Client: Which surface of this Bacillota HIT family protein does my nanobody cover?

The target is: MKTDPNCVFCQKTEADYIVENELAASFLDFYPVSKGHTLIIPKRHVRQIWDVTAEERKAIWDLIEQNKAILDEKCHPDGYNVTINSGAAAGQSVFHCHIHLIPRYWSEDPQRKPVPAQYLIPNKRPQFKGMD

The starting nanobody is: QVQLVESGGGSAQPGGSLRLSCAVSGSLPNLPSAGWFRQAPGKQRELVARILAVIDYPNYADSVKGRFTISRDNGWNTVYLQSNSLKPEDSAVYYCNVKKLDYPRNRAIDYWGQGTQVTVSS

This is the structural model for those sequences.
């Protein structure tokens, strides 16, 4: 399986993973938007979602479902964003394909009105302070 | 920095139990993970169990699933490994590990204890 030793996602190991299968793995984001913010990646080093195979897409989706079940049990979120930033103009900063699974909670901002993630244009990465 | 001291190792018969403890000094809220690794003579250090602290989610090596249970106290001052149904192949030095995020270098830093010996008679 093709990897790049300079890629921070390729450097992840089973000790970092929440779950994995043959073609994909998941781990917590270093700079989470919210508690439980999870990244799901193909194990192969590919830059964008357009470069994955059909088998890799299935493997990724299977892990999204498994991680959602774990997060439901452990964190009880009120909703989720599932987003893919493909290309620098879309906010991709690590060029190894990754899917964001972001649990959302009314407690993040009790007055917040929900908006779809595609209307969020971040100038700075959100901080989840519980990871320090 | 973070200091880790293991205890609770010793000798057991096959089928027996040991409870390992790891005292974490300099405990910090929001640890990314804590866990146990082991190393038998002539073998590489291997993961036994770990908890992802943010979501309180444990994971286990296949060789110990259903026999070992990782846990912690509410303050993350102590991490435990309850080792049941011990086998001779579980004999190893067991190391406590804490992984913290190093945001300036965009990587995690591992802290290790000195290890505690577990010996299961054959």
């Amino acid at each position: 399986m093709k990897t790049d030793p300079n890629c921070v996602f390729c450097q992840k190991t089973e000790a970092d993973y929440i779950v994995e299968n043959e073609l994909a793995a998941s781990f917590l984001d270093f700079y989470p938007v919210s508690k439980g913010h999870t990244l799901i990646i193909p194990k192969r080093h590919v830059r964008q979602i357009w470069d994955v195979t059909a088998e890799e897409r299935k493997a990724i989706w299977d892990l999204i479902e498994q991680n959602k079940a774990i997060l439901d049990e452990k964190c009880h979120p009120d909703g989720y964003n599932v987003t893919i930033n493909s290309g620098a103009a879309a906010g991709q900063s690590v060029f190894h394909c990754h899917i964001h699974l972001i649990p959302r909670y009314w407690s993040e901002d009790p007055q917040r009105k929900p908006v779809p993630a595609q209307y969020l244009i971040p100038n700075k990465r959100p901080q989840f302070k519980g990871m320090d | 920095q973070v200091q880790l001291v293991e205890s609770g190792g010793g000798s057991a018969q096959p089928g027996g139990s040991l409870r390992l403890s790891c005292a974490v000094s300099g405990s910090l809220p929001n640890l990314p993970s804590a866990g146990w690794f082991r190393q038998a003579p002539g073998k590489q250090r291997e993961l036994v169990a770990r908890i992802l602290a943010v979501i309180d989610y444990p994971n286990y090596a296949d060789s110990v699933k259903g026999r070992f249970t990782i846990s912690r106290d509410n303050g993350w001052n102590t991490v435990y490994l309850q080792s049941n149904s011990l086998k001779p192949e579980d004999s190893a030095v067991y190391y406590c590990n804490v992984k913290k995020l190093d945001y300036p270098r965009n990587r995690a830093i591992d802290y290790w204890g000195q290890g505690t010996q577990v010996t299961v008679s054959s």

Consultant: It covers a patch of helices and loops, where hydrophobic side chains lie beside an aspartate and accessible backbone. The structures and binding effects here are plausible, but all are computed rather than measured.

Numbering is sequential along each chain, with no antibody scheme. In the binder's CDR2, R50 hydrogen-bonds to the backbone of target A15 and Y17, and D56 makes a backbone hydrogen bond with target K74. Binder L52 rests against target I18, I55 against C75, and Y57 against I18 and I70. In CDR3, K99 pairs with target D16, while L101 and Y103 meet the target loop carrying F30 and Y31. Framework F37 touches target A15.

Client: What does K99Y do in CDR3?

Consultant: The modelled interaction gets much weaker. Lysine forms a salt bridge with target D16, whereas the tyrosine design has no reliable predicted pose. Losing the charge, accommodating a bulky ring, or both could be responsible. K99 stays.

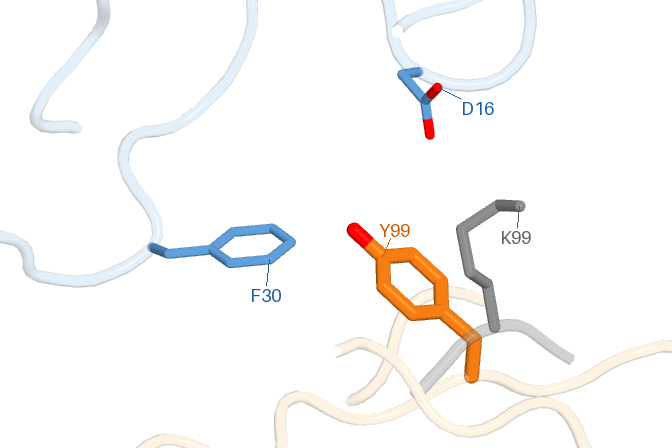
K99Y is shown near target D16 and F30, with the old side chain gray, the new one orange and target residues blue. The close-ups each come from a single predicted structure, whose polar contacts are dashed; the text goes by what most predictions agree on, which may be fewer bonds.

Client: And R50M, in CDR2?

Consultant: Predicted binding is about unchanged. Methionine gives up arginine's hydrogen bonds to the target backbone and leans on target A15. Binder L47 also gains contact with A15, and binder N59 bonds to the backbone of target E14. These gains may offset the loss, but the mutation is not carried forward.

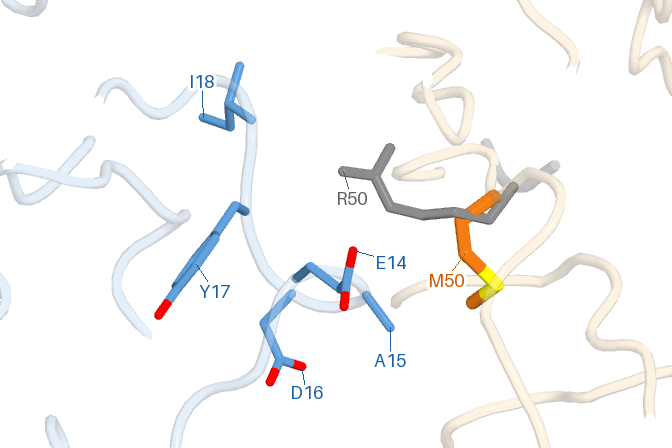
R50M is shown with target residues E14 through I18.

Client: What about Y57E in the same loop?

Consultant: It is predicted to weaken binding greatly. The tyrosine ring lies against target I18 and I70, and with glutamate the binder cannot be placed with confidence. A charged carboxylate probably suits those hydrophobic side chains poorly.

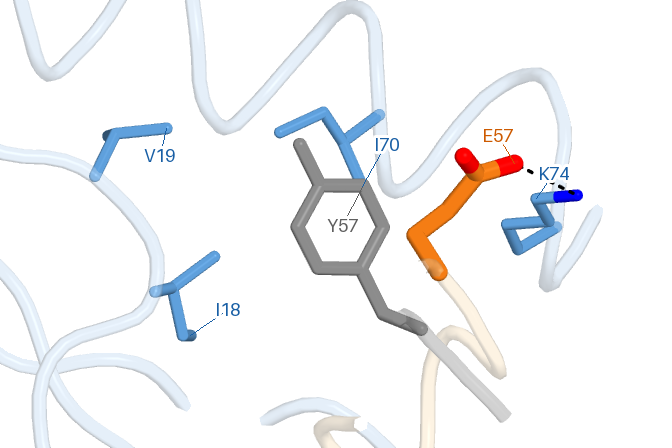
Y57E is shown with target I18, V19, I70 and K74.

Client: How does the uncharged Y57N compare with the starting design?

Consultant: Predicted binding is sharply reduced, again without a dependable pose. Charge alone therefore cannot explain both results. Neither replacement offers a broad ring to cover target I18 and I70, which is the likelier problem. Y57 stays.

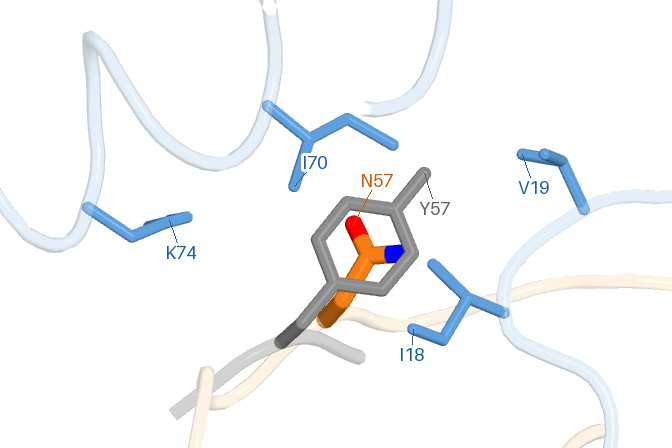
Y57N is shown with target I18, V19, I70 and K74.

Client: What happens with L52W, also in CDR2?

Consultant: The modelled interaction is about as strong as before. Leucine touches target I18, while tryptophan also reaches D16, Y17 and L28 and bonds to the backbone of Y17. However, binder R50 loses its own bond to that residue, so this may be an even trade. L52 is retained.

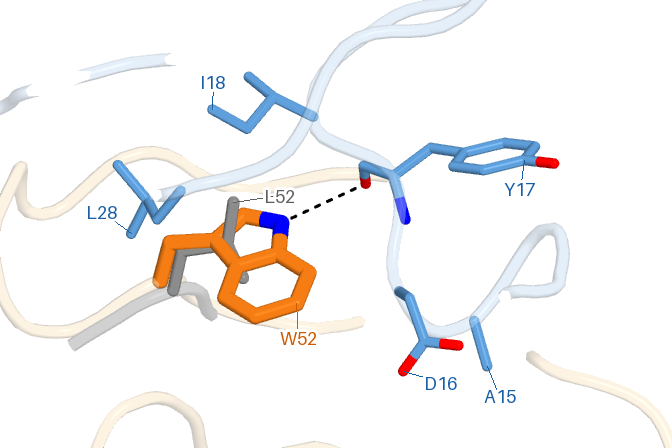
L52W is shown with target A15 through I18 and L28.

Client: And the nearby mutation I55L?

Consultant: Predicted binding is greatly reduced. Isoleucine sits against target C75, but the leucine design yields no trustworthy pose. These side chains share their size and hydrophobic character, so the position of the branch probably matters. The starting nanobody remains the best design so far.

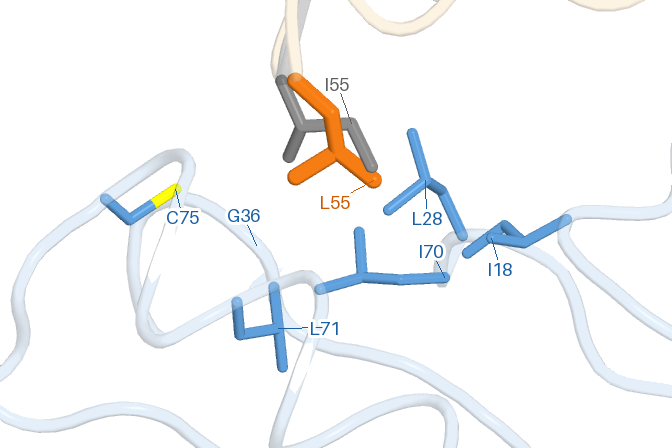
I55L is shown with target I18, L28, I70, L71 and C75.

Client: Back in CDR3, what does Y103L do?

Consultant: The modelled interaction gets weaker. Tyrosine touches target Y31 and hydrogen-bonds to the backbone of target F30. Leucine keeps the Y31 contact but has no polar side-chain group, and the missing bond plausibly accounts for the decline. Y103 stays.

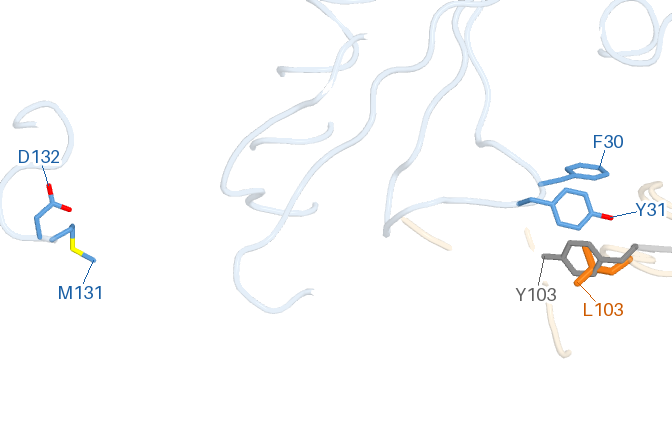
Y103L is shown with target F30, Y31, M131 and D132.

Client: What about N106D, further along CDR3?

Consultant: This mutation is predicted to strengthen binding. Asparagine only grazes target F30 and Y31, whereas aspartate rests against Y31 and hydrogen-bonds to it. A carboxylate is a good hydrogen-bond acceptor, which may explain the gain. Elsewhere, binder L47 picks up target A15, although the salt bridge from binder K99 to target D16 disappears. With N106D, this becomes the best design so far.

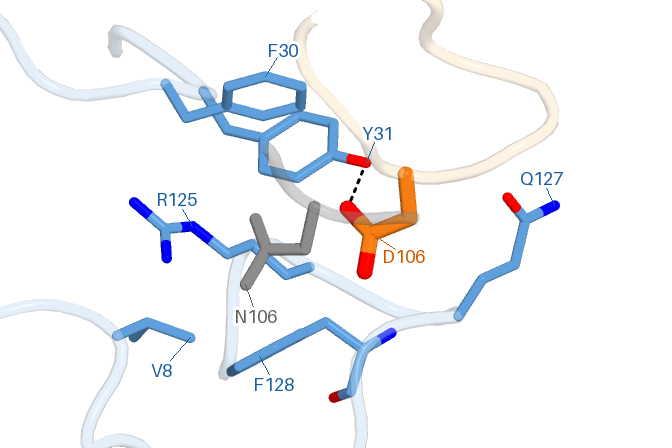
N106D is shown with target V8, F30, Y31, R125, Q127 and F128.

Client: What if P32S is added in the binder's CDR1?

Consultant: Predicted binding is greatly improved. Neither proline nor serine has a steady contact with the target, so direct contacts do not explain it. Binder K99 regains its salt bridge with target D16, while binder D106 keeps its hydrogen bond to target Y31 but no longer nestles against it. Removing proline's backbone constraint might let the loops settle differently. The best design so far now carries P32S and N106D.

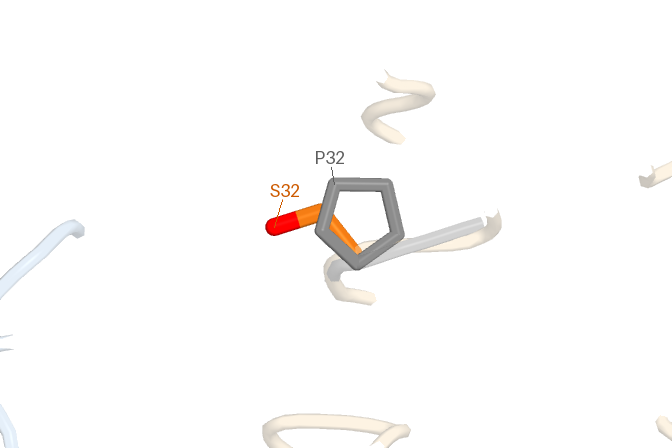
Binder P32S is shown, with no target residue close enough to be drawn.

Client: On that background, how does I55V fare in CDR2?

Consultant: The modelled interaction gets far weaker. Isoleucine now touches target I18, L28 and C75, while valine leaves the binder's placement uncertain. Valine branches in the same way but is a carbon shorter, suggesting that reach matters along with shape. I55 stays.

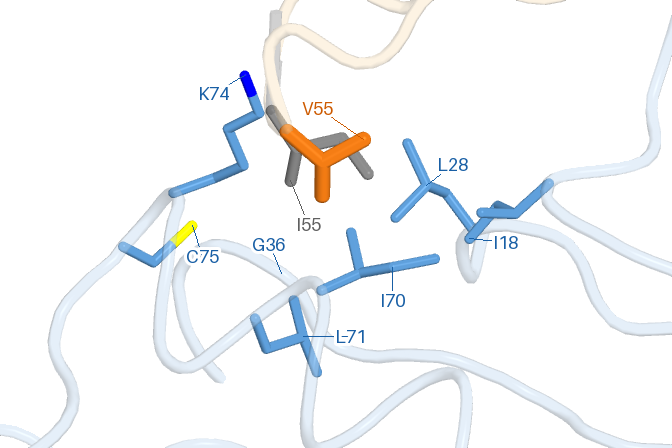
I55V is shown with target I18, L28, I70, L71 and C75.

Client: And L52I?

Consultant: Predicted binding is essentially unchanged. Isoleucine keeps leucine's contact with target I18 and adds L28. Binder R50 also settles against target A15 and D16 and bonds to the backbone of D16. As with tryptophan, extra contacts bring no clear benefit, so L52 is kept.

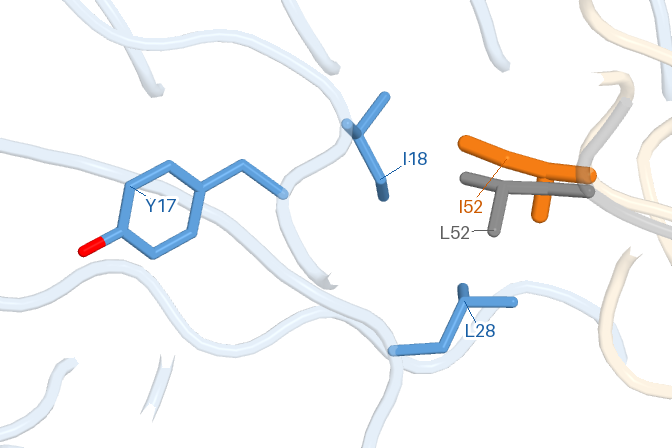
L52I is shown with target Y17, I18 and L28.

Client: What does Y103I do in CDR3?

Consultant: It is predicted to weaken binding severely. In the best design so far, tyrosine lies against target F30 and Y31 and bonds to the F30 backbone, but isoleucine merely brushes Y31. The binder also loses K99's salt bridge and L47's contact with target E14. New contacts from binder N59 to the target Y17 backbone and from binder D106 to target Y31 apparently cannot compensate.

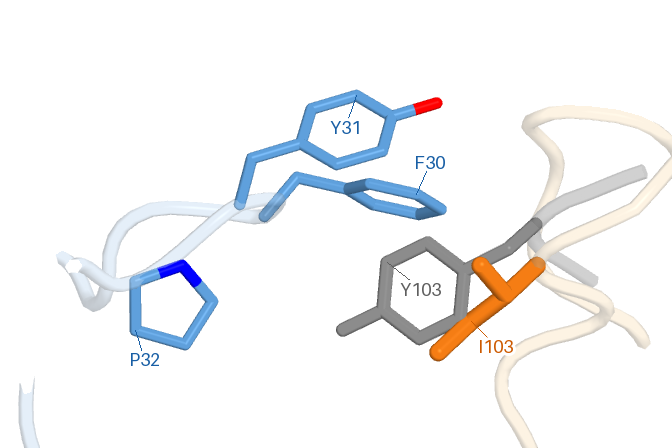
Y103I is shown with target F30, Y31 and P32.

Client: How about Y103R?

Consultant: The modelled interaction holds roughly steady. Like tyrosine, arginine lies along target F30 and Y31 and bonds to the F30 backbone, and it adds a backbone hydrogen bond with Y31. Its flat, hydrogen-donating end seems able to stand in for tyrosine's ring and hydroxyl. With no clear gain, Y103 stays.

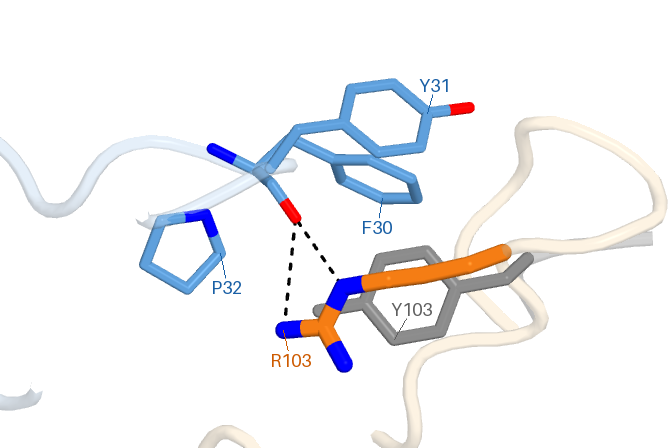
Y103R is shown with target F30, Y31 and P32.

Client: What happens with I55T in CDR2?

Consultant: Predicted binding is drastically reduced. Where isoleucine meets target I18, L28 and C75, threonine gives no convincing pose. It is smaller and more polar, probably a poor match for this hydrophobic spot. Together with leucine and valine, it points to a close fit for isoleucine, which is retained.

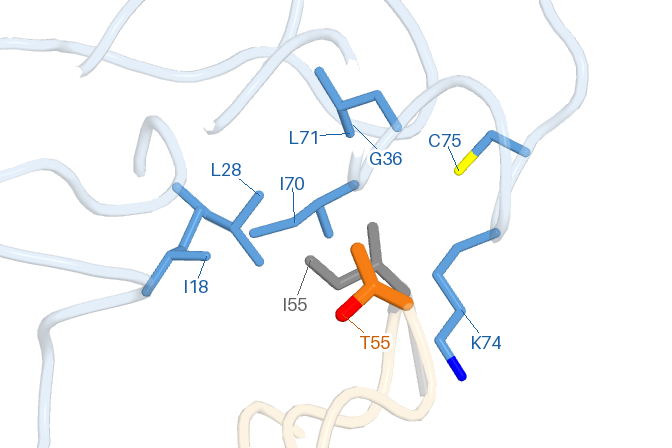
I55T is laid onto the earlier design's pose, with target I18, L28, I70, L71 and C75.

Client: And Y103W in CDR3?

Consultant: That is predicted to weaken binding. Tryptophan preserves tyrosine's contacts with target F30 and Y31, including the hydrogen bond, and adds a backbone bond with Y31, just as arginine does. The contacts therefore do not explain the decline, though the larger rigid ring may be harder to accommodate. The mutation is dropped.

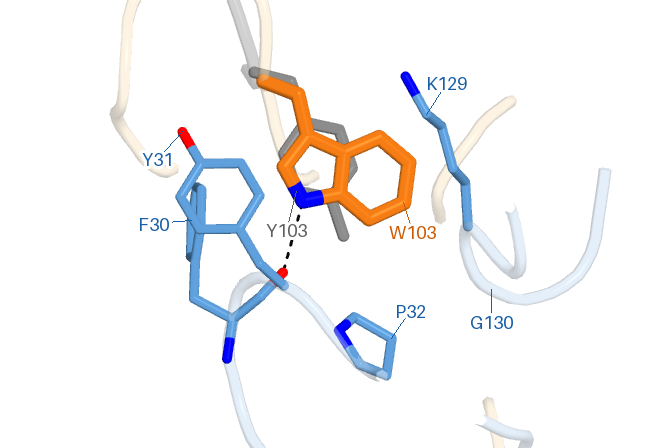
Y103W is shown with target F30, Y31, P32, K129 and G130.

Client: What does Y103L do now that P32S and N106D are present?

Consultant: The modelled interaction gets much weaker. Leucine touches target F30 but loses tyrosine's backbone bond there and its contact with Y31, and binder K99 loses its salt bridge. Binder R50, N59 and D106 gain contacts with target A15, Y17 and Y31, respectively, seemingly too little to make up for that. Purely aliphatic side chains appear ill suited here, and Y103 stays.

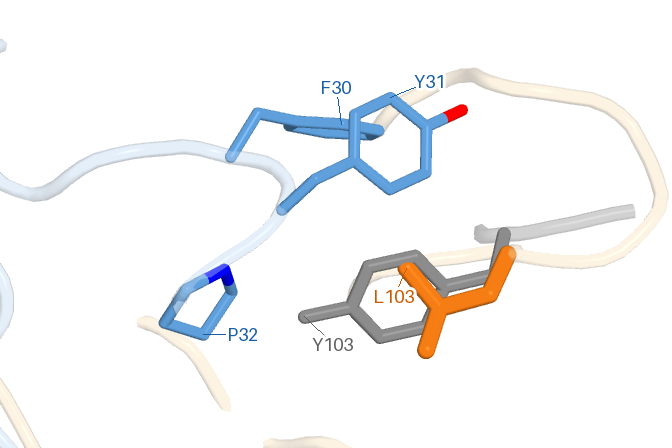
Y103L is shown with target F30, Y31 and P32.

Client: What about D106G in the same loop?

Consultant: Predicted binding is about the same. Aspartate's hydrogen bond to target Y31 goes, and glycine scarcely reaches F30 and Y31. That bond thus seems dispensable in this background, despite the earlier gain from N106D. The contacts do not show why, and D106 is kept.

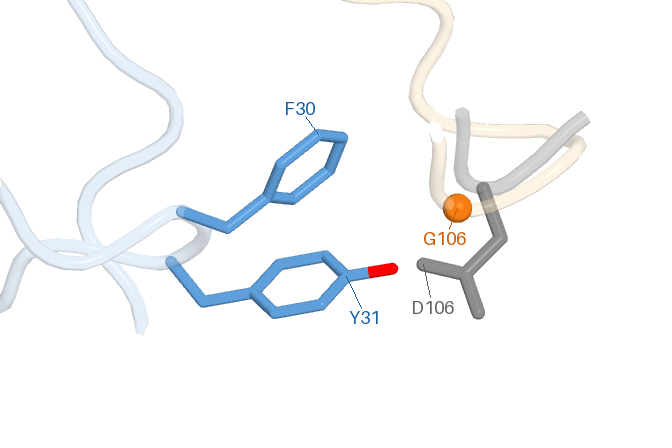
D106G is shown with target F30 and Y31.

Client: Which design is best overall?

Consultant: The one carrying P32S and N106D. Its predicted binding is greatly improved over the start, and its interface is modelled with confidence.

Its sequence is: QVQLVESGGGSAQPGGSLRLSCAVSGSLPNLSSAGWFRQAPGKQRELVARILAVIDYPNYADSVKGRFTISRDNGWNTVYLQSNSLKPEDSAVYYCNVKKLDYPRDRAIDYWGQGTQVTVSS

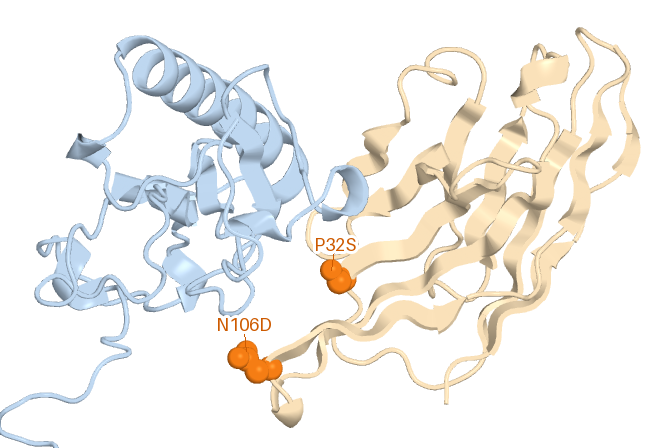
The whole final complex is shown with the target pale blue, the binder pale orange and the side chains from P32S and N106D as orange spheres.

Client: So what does this target want from a binder?

Consultant: The predictions favor closely fitted hydrophobic side chains in CDR2: isoleucine at 55 against target I18, L28 and C75, and tyrosine at 57 against target I18 and I70. In CDR3, they favor lysine at 99 opposite target D16, and tyrosine or arginine at 103 to cover target F30 and Y31 while bonding to the backbone. Serine is preferred to proline at binder position 32, probably through an indirect effect.

Other binder positions are more forgiving. Aspartate improves on asparagine at 106, although glycine does about as well once S32 is present. Position 50 accepts methionine, and 52 accepts isoleucine or tryptophan.

The predictions argue against tyrosine at 99, small polar or acidic residues at 57, aliphatic residues or tryptophan at 103, and even close relatives of isoleucine at 55. Extra contacts alone are no assurance of stronger predicted binding.